Side chains at the interface of a nanobody and an Archaeoglobus protein

The target is a cysteine-rich small domain-containing protein from Archaeoglobus, or possibly one domain of it: MNPRERALVDLFAAMEGLAGPAFECTYYPCHFDGQDCSICYCPFYPCLLYRLGGEIIVSSDGRYVWSCRNCHWIHEKENVEEVLAYFSAFPRQLLVEADWSFFTKSLQEILFGEEIGFENGRAYDLTPANIQGFECEPLAEGEFLDVTIENFSITSVKRLSNPEEAEGVIIPEKSGRNLIGYLDGFVKCRF

The starting binder is a nanobody (VHH): QVQLQESGGGLVQPGGSLRLSCAASGFLSSFLLVSWVRQAPGEGREWVSSILGSSDSTYYDDSVKGRFTIARDNVKNTLYLLMDSLKSDDTAVYYCTTKSLSGRSGENSEVWGQGTQVTVSS

The predicted pose of the binder on its target:
């Protein structure tokens, strides 16, 4: 079973009841003691949100991967419950067939609600109301990465000289902030 | 407060075609998901098809795949459902609905039209 199929199995099983800590798992606790293990494979992977504890790393064979080692969010019972409530409103066939863009938008709606607008995961359309209360600054040329996702996997990470040439999702390089979108040029905002 | 109004329903013979329209008072691309849902007499609501608000990705229930096509016209701000090869069990009231980007709960995130009747009978 590939990781994406496992993520959907975990999601649907959690809808029948949370598993709690999986003390019998060989890897427990892979994140923190007392963690909820209902979602072992995250349905939002790769979410590209530094705020949740993720990061881009280079694997031993030179590939870029999204690491969730430091993410506690999806293992906190209360957060899992909100994720389940959100997805219970959708037909399961849609969830099986939906692409990464759908799950990325869903995650951001769960995290931010009405205050942040999103589009297709490349660069977000921001309005003054959407960024109220966030610290934002313009991205300089070369401070961001173009991350291409296919079938819920990173297939390319490139440094951009021209953000309008991005083929995928634009994120800040190593800043711990996420790109929240396009208002007056590309900006990065702290959540 | 987007308002949705469906049209294009009617009586058609099996094997026939119809195009349903859903006119919106706001931008359909601003919603996470825009959908068609149907309800036959005495039955619960059944999801038919959806289009992602910003990307034109489309999704279909297995019972309508290959026969129905969902489309969105952002200039006219109108959602369409093109129905081909209609069968008697497609008979239902068809609703257009939206899911907001803004809702954390499902109760405040959905807007529904009044529906349009599709009847397939020989």
């Amino acid at each position: 079973m590939n990781p994406r199929e496992r993520a959907l199995v975990d999601l649907f099983a959690a809808m029948e009841g949370l598993a709690g800590p999986a003390f019998e798992c060989t890897y427990y606790p892979c994140h923190f003691d007392g963690q909820d293990c209902s979602i072992c494979y995250c349905p939002f992977y790769p979410c590209l949100l530094y705020r949740l504890g993720g990061e881009i790393i280079v694997s031993s064979d030179g590939r870029y991967v999204w690491s969730c080692r430091n993410c506690h969010w999806i293992h906190e019972k209360e957060n899992v419950e909100e994720v389940l409530a959100y997805f219970s409103a959708f037909p399961r066939q849609l969830l099986v067939e939906a692409d990464w863009s759908f799950f990325t938008k869903s995650l951001q709606e769960i995290l931010f609600g009405e205050e942040i607008g999103f589009e297709n995961g490349r660069a977000y359309d921001l309005t003054p109301a959407n960024i109220q209360g966030f610290e934002c600054e313009p991205l300089a040329e070369g401070e961001f990465l173009d991350v291409t996702i296919e079938n819920f996997s990173i297939t390319s990470v490139k440094r951009l000289s021209n953000p309008e040439e991005a083929e995928g999702v634009i994120i800040p390089e190593k800043s711990g902030r996420n790109l929240i979108g396009y208002l007056d040029g590309f900006v990065k905002c702290r959540f | 407060q987007v308002q949705l109004q469906e049209s294009g329903g009617g009586l058609v013979q099996p094997g026939g075609s119809l195009r349903l329209s859903c006119a919106a008072s706001g931008f359909l691309s601003s919603f996470l998901l825009v959908s068609w849902v149907r309800q036959a007499p005495g039955e619960g609501r059944e999801w038919v098809s959806s289009i992602l608000g910003s990307s034109d990705s489309t999704y279909y229930d297995d019972s309508v795949k290959g026969r129905f096509t969902i489309a969105r016209d952002n200039v006219k701000n109108t959602l369409y459902l093109l129905m081909d090869s209609l069968k008697s069990d497609d008979t239902a009231v068809y609703y257009c609905t939206t899911k907001s980007l803004s809702g954390r709960s499902g109760e405040n995130s959905e807007v529904w039209g009044q529906g349009t009747q599709v009847t397939v009978s020989s």

The site is mostly helical. It combines hydrophobic target residues, including Y86, A89, F90, P91, L94 and F102, with polar N79 and Q93, acidic E82, E97 and E109, and basic K105. Numbering is sequential along each chain and follows no antibody scheme. All structures and outcomes here are computed, and none is measured.

Each mutant is built from the best design so far, the incumbent, and compared with it. The starting nanobody has no reliable placement on the target, so its contacts are unknown.

What happens with S100D+R104K, which adds an acid to the binder's CDR3 loop and swaps one basic residue for another?

Result: Predicted affinity is lower, and the edits are dropped. The placement remains uncertain, so contacts cannot explain the loss.

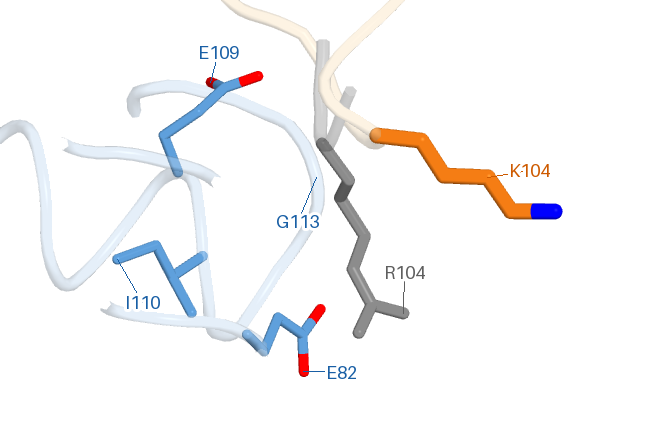
R104K is shown with the old side chain in gray, the new one in orange, and target E82, E109, I110 and G113 in blue. Throughout, dashed lines are the polar contacts of just the one model drawn; the discussion ignores those that don't recur across predictions.

How does S102E fare, replacing a small CDR3 serine with a longer, acidic side chain?

Result: It underperforms in silico and is set aside. There is still no dependable pose from which to read a cause.

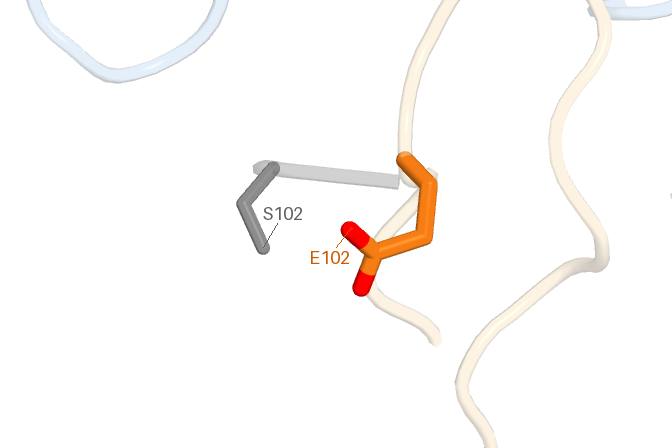
S102E is shown with the old binder laid onto the new pose and no target residue close enough to draw.

What does S105G do, removing a CDR3 side chain and freeing the backbone?

Result: Predicted affinity is about the same, and the pose is still unresolved. The starting design remains the incumbent.

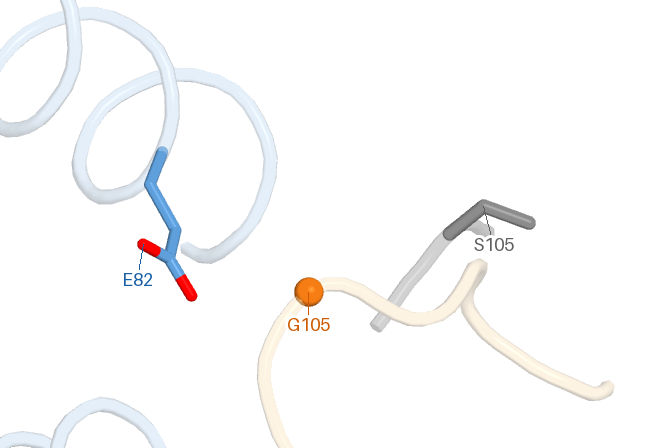
S105G appears with target E82, the old binder laid onto the new pose.

What about a positive charge in CDR3, through S102R?

Result: The edit is computed to be roughly neutral and is not kept. Arginine is tolerated better than glutamate here, perhaps because the site is acidic, though no reliable pose supports that guess.

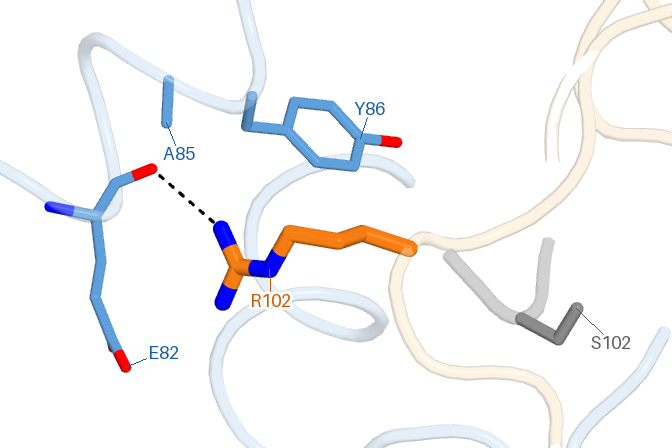
S102R appears with target E82, A85 and Y86, the old binder laid onto the new pose.

How does K99M+S102R compare, pairing that arginine with an uncharged replacement for a CDR3 lysine?

Result: The pair is computed to be unfavorable and is dropped. Since S102R alone changes little, K99M is the likely cause, but the binding geometry remains unknown.

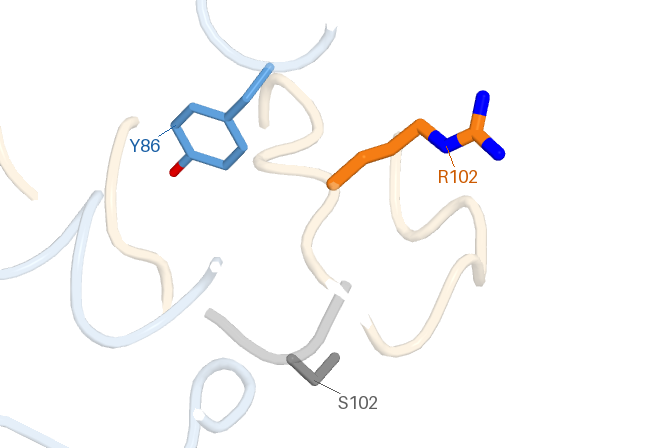
S102R of the double mutant appears with target Y86, the old binder laid onto the new pose.

What follows from S54R, which exchanges a CDR2 serine for a long, basic side chain?

Result: Predicted affinity is far higher, and this mutant becomes the incumbent. The nanobody now takes a well-defined position, with its R54 forming a salt bridge to target E109. That charge pair plausibly anchors the rest of the interface.

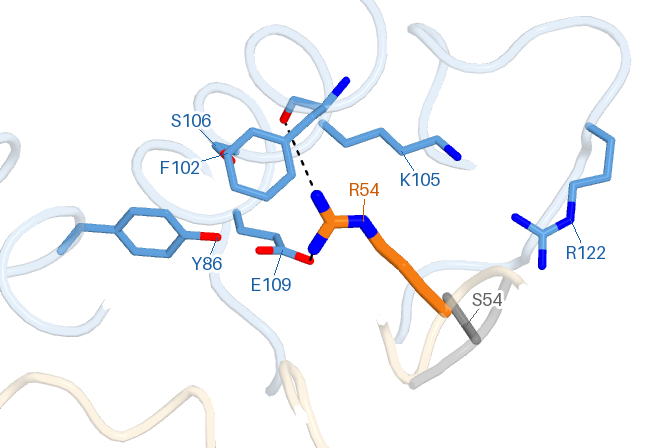
S54R appears with target Y86, F102, K105 and E109, the old binder laid onto the new pose.

What if R54E reverses the charge of the residue paired with target E109?

Result: The mutant underperforms by a wide margin in silico, so R54 stays. The defined pose disappears, as might be expected when repulsion between two acids replaces a salt bridge.

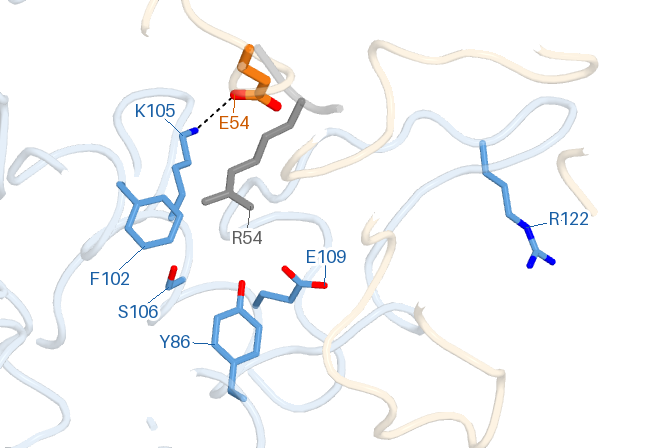
R54E is shown with target Y86, K105, E109 and R122.

In the incumbent, Y59 of CDR2 lies against target L94, E97 and A98, while binder K99 rests on target A89. What does Y59H+K99T do?

Result: Predicted affinity is lower, and neither edit is kept. H59 retains only L94, and T99 just grazes A89. Binder L52 gains contact with target F90, and R54 gains hydrogen bonds to target Y86 and S106, but these apparently fail to make up for the thinner packing. The two edits' shares cannot be separated.

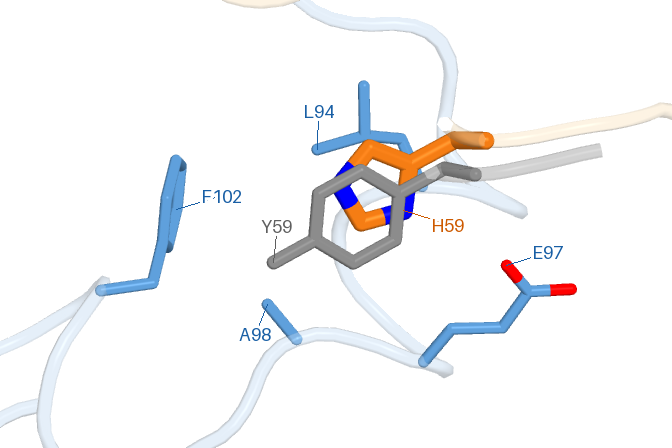
Y59H is shown with target L94, E97, A98 and F102.

L32 in CDR1 sits against the target's aromatic Y86 and F90. How does L32K fare?

Result: It is computed to be strongly unfavorable and is discarded. The nanobody can no longer be placed reliably, probably because a charged group is costly to bury against these rings.

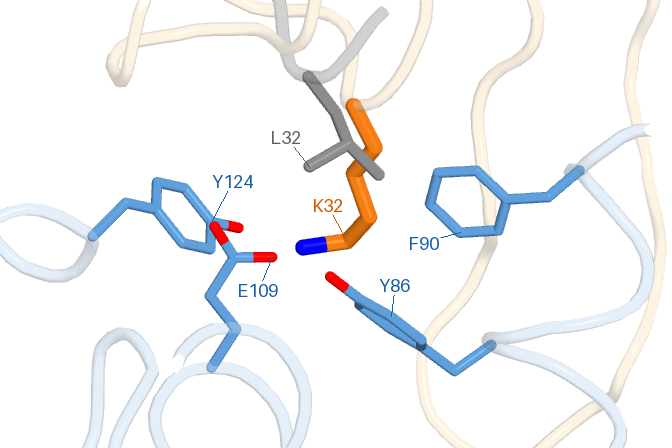
L32K is shown with target Y86, F90, E109 and Y124.

What happens with R54K, which offers target E109 a different basic partner?

Result: Lysine underperforms arginine in silico, so the incumbent stands. The salt bridge is gone, K54 only brushes target E114 and E115, and binder Y59 loses contact with target E97. Positive charge alone seems insufficient, and arginine's longer reach and broad guanidinium group may matter.

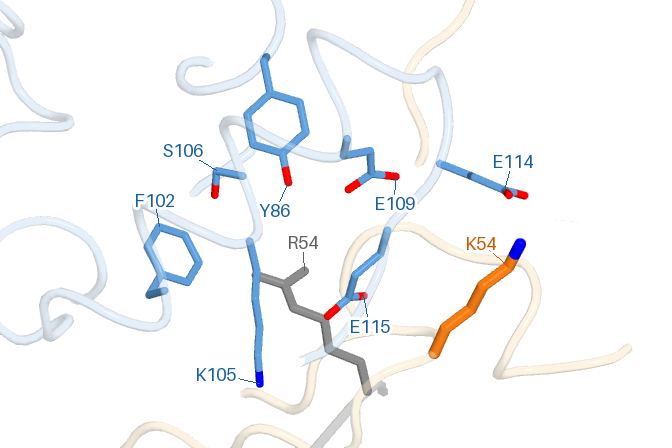
R54K is shown with target E109, E114 and E115.

Neither S105 nor N108 in CDR3 touches the target consistently. What comes of S105G+N108I?

Result: The pair outperforms the incumbent in silico and is carried forward alongside R54. I108 lies against target A89 and G105 lightly touches target E82, while framework W47 loses contact with target L94. The new hydrophobic contact is a plausible reason. S105G was neutral earlier, but in a binder lacking R54, so neither edit can take sole credit.

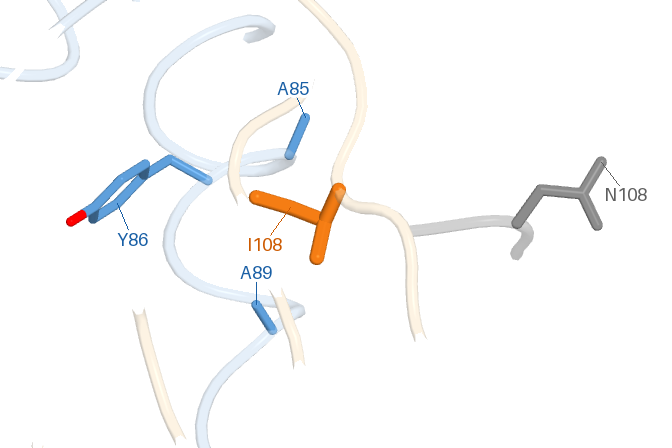
N108I appears with target A85, Y86 and A89, the old binder laid onto the new pose.

What does L32P do, putting a nonpolar ring where leucine meets target Y86 and F90?

Result: Predicted affinity is far lower, and L32 is retained. As with lysine, no trustworthy pose remains. Both replacements probably give up leucine's fit against the aromatic rings, and proline may also distort CDR1.

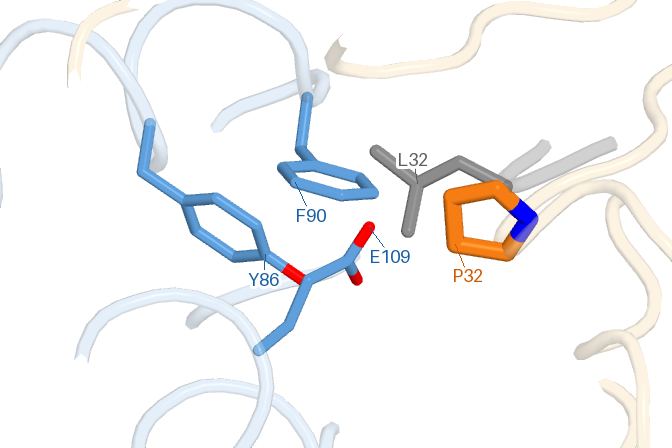
L32P is shown with target Y86, F90 and E109.

Binder Y59 contacts acidic E97 as well as L94 and A98 on the target. How does Y59R compare?

Result: The edit is computed to be highly unfavorable and is dropped. The placement becomes uncertain, suggesting that a possible charge pair is no substitute for a flat ring over this patch.

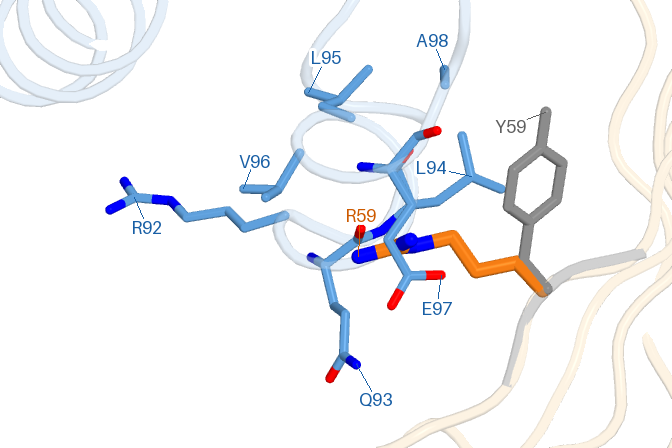
Y59R appears with target Q93, L94, E97 and A98, the mutant laid onto the earlier design's pose.

S50 in CDR2 makes only glancing contact with target P91 and L94. What happens when S50Y enlarges it?

Result: The mutant severely underperforms in silico, and serine stays. The defined pose is lost, perhaps because there is too little room for a ring between the two proteins.

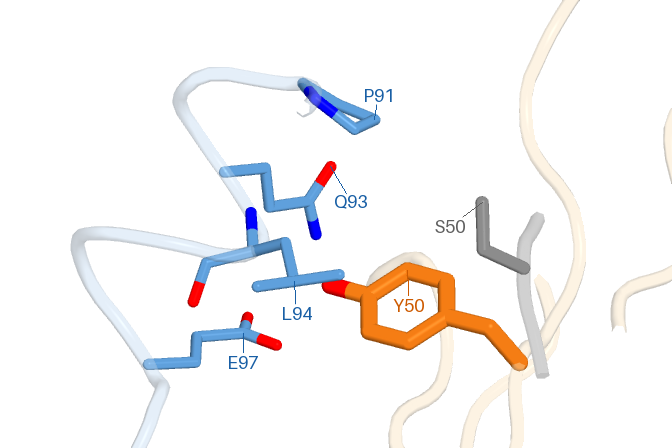
S50Y is shown with target P91, Q93, L94 and E97.

L101 in CDR3 has no lasting contact with the target. What happens when L101Y enlarges it?

Result: Predicted affinity is higher, making this the new incumbent. Y101 lies against target E82, Y86 and E109 and hydrogen-bonds to E82. Nearby, binder R104 gains a hydrogen bond to target N79 and contact with E82, and the backbone of binder G105 also bonds to E82. Tyrosine's ring and hydroxyl seem to suit this aromatic and acidic surface, and may help seat the loop.

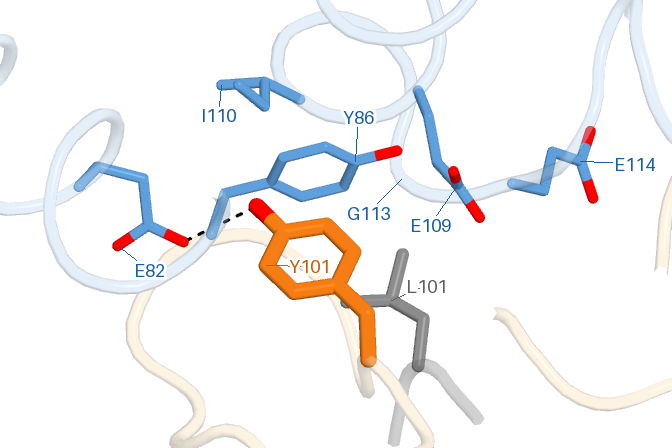
L101Y is shown with target E82, Y86, E109 and I110.

Binder Y59 covers target L94, E97 and A98, while binder R104 bonds to target N79 and leans on E82. What does Y59F+R104H do?

Result: Predicted affinity is essentially unchanged, and the incumbent stays. F59 keeps the same partners, suggesting that the ring matters more than the hydroxyl. H104 gives up N79 and only skims target E82 and I110 through G113, and binder D62 loses its backbone hydrogen bond to target Q93. The contacts do not explain why these losses cost so little.

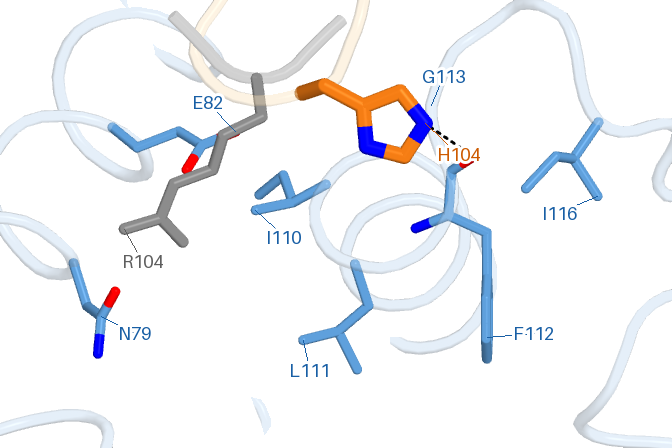
R104H is shown with target N79, E82, I110, L111, F112 and G113.

Binder R54 pairs with target E109, and binder Y101 meets target E82, Y86 and E109. What if both become aspartate, in R54D+Y101D?

Result: The pair is computed to be strongly unfavorable and is discarded. The pose shifts, with D54 finding a salt bridge to target K105, and D101 resting on target G113 and E114, close to the like charge of E109. Binder L33 gains target L94, but binder L32 loses F90, and R104 loses its bond to N79 and its packing against E82. Repulsion from the acidic surface is a likely cause, although neither edit is tested alone.

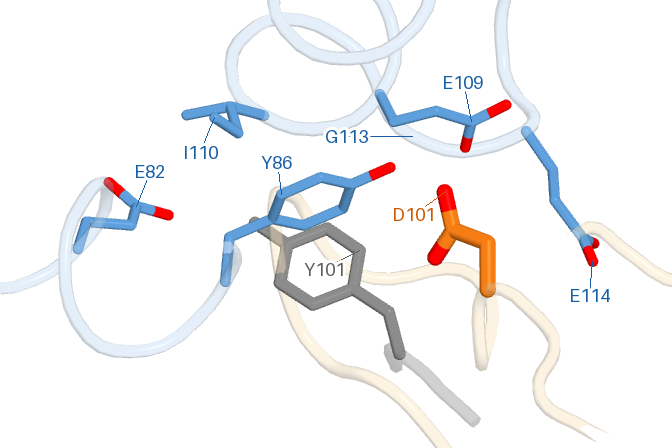
Y101D is shown with target E82, E109, G113 and E114.

Binder Y59 spans target L94, E97 and A98, whereas G103 in CDR3 hardly reaches target E82. How does Y59G+G103Y fare, removing one ring and adding another?

Result: Predicted affinity is much lower, and the incumbent holds. Y103 settles against target I110 through G113 and bonds to the L111 backbone, while binder L33 and L52 gain target P91 and F90, respectively. However, G59 only grazes target Q93 and L94, and binder D62 loses its hydrogen bonds to Q93, along with its like-charge approach to E97. Losing the ring at 59 may outweigh the gains, though the edits are not tested separately.

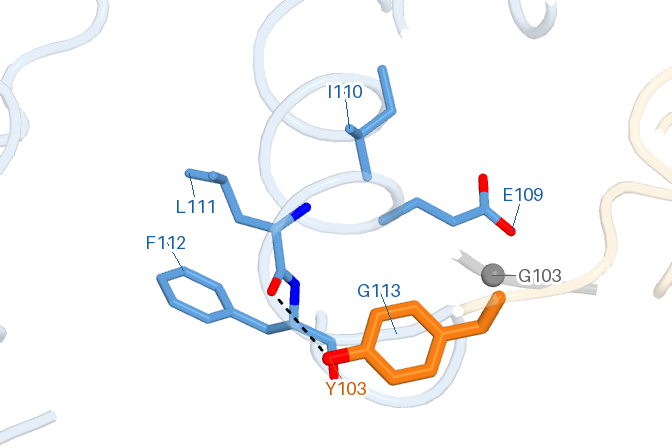
G103Y is shown with target I110, L111, F112 and G113.

The best design of the series carries S54R+L101Y+S105G+N108I, far outperforms the start in silico and has a confidently predicted interface: QVQLQESGGGLVQPGGSLRLSCAASGFLSSFLLVSWVRQAPGEGREWVSSILGRSDSTYYDDSVKGRFTIARDNVKNTLYLLMDSLKSDDTAVYYCTTKSYSGRGGEISEVWGQGTQVTVSS

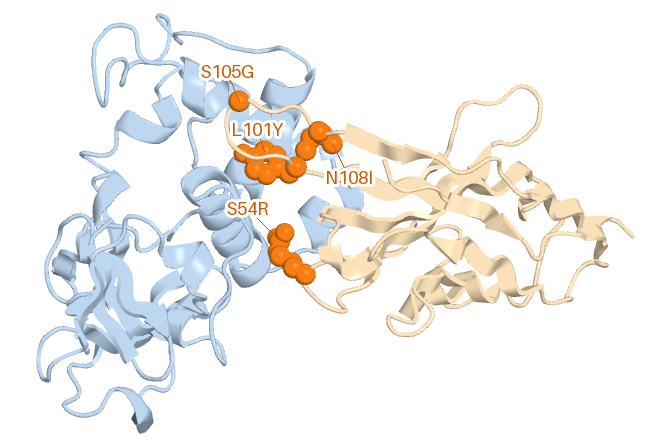
The whole final complex is shown with the target in pale blue, the binder in pale orange, and the side chains that differ from the start as orange spheres.

What, then, does this target want from a binder? At its acidic surface, the predictions favor arginine at binder position 54 to pair with target E109, ahead of lysine and far ahead of serine or glutamate. They also favor tyrosine at 101, lying against target Y86 and bonding to E82. G105 and I108 are favored as a pair, meeting target E82 and A89, and both mutants that replace binder K99, another partner of A89, underperform in silico.

At the hydrophobic surface, the predictions favor leucine at binder position 32 against target Y86 and F90, and a ring at 59 over target L94, E97 and A98, either tyrosine or, apparently, phenylalanine. Binder L33 and L52 add contacts with target F90 and F102. The framework also contributes in the model, with W47, Y60 and D62 around target Q93 and K65 paired with target E97, though no mutant tests these positions.

The predictions argue against an acid facing target E109, lysine or proline at binder position 32, a bulky ring at 50, and loss of the ring at 59. New contacts elsewhere do not reliably raise predicted affinity when they come at the expense of the salt bridge or the hydrophobic packing.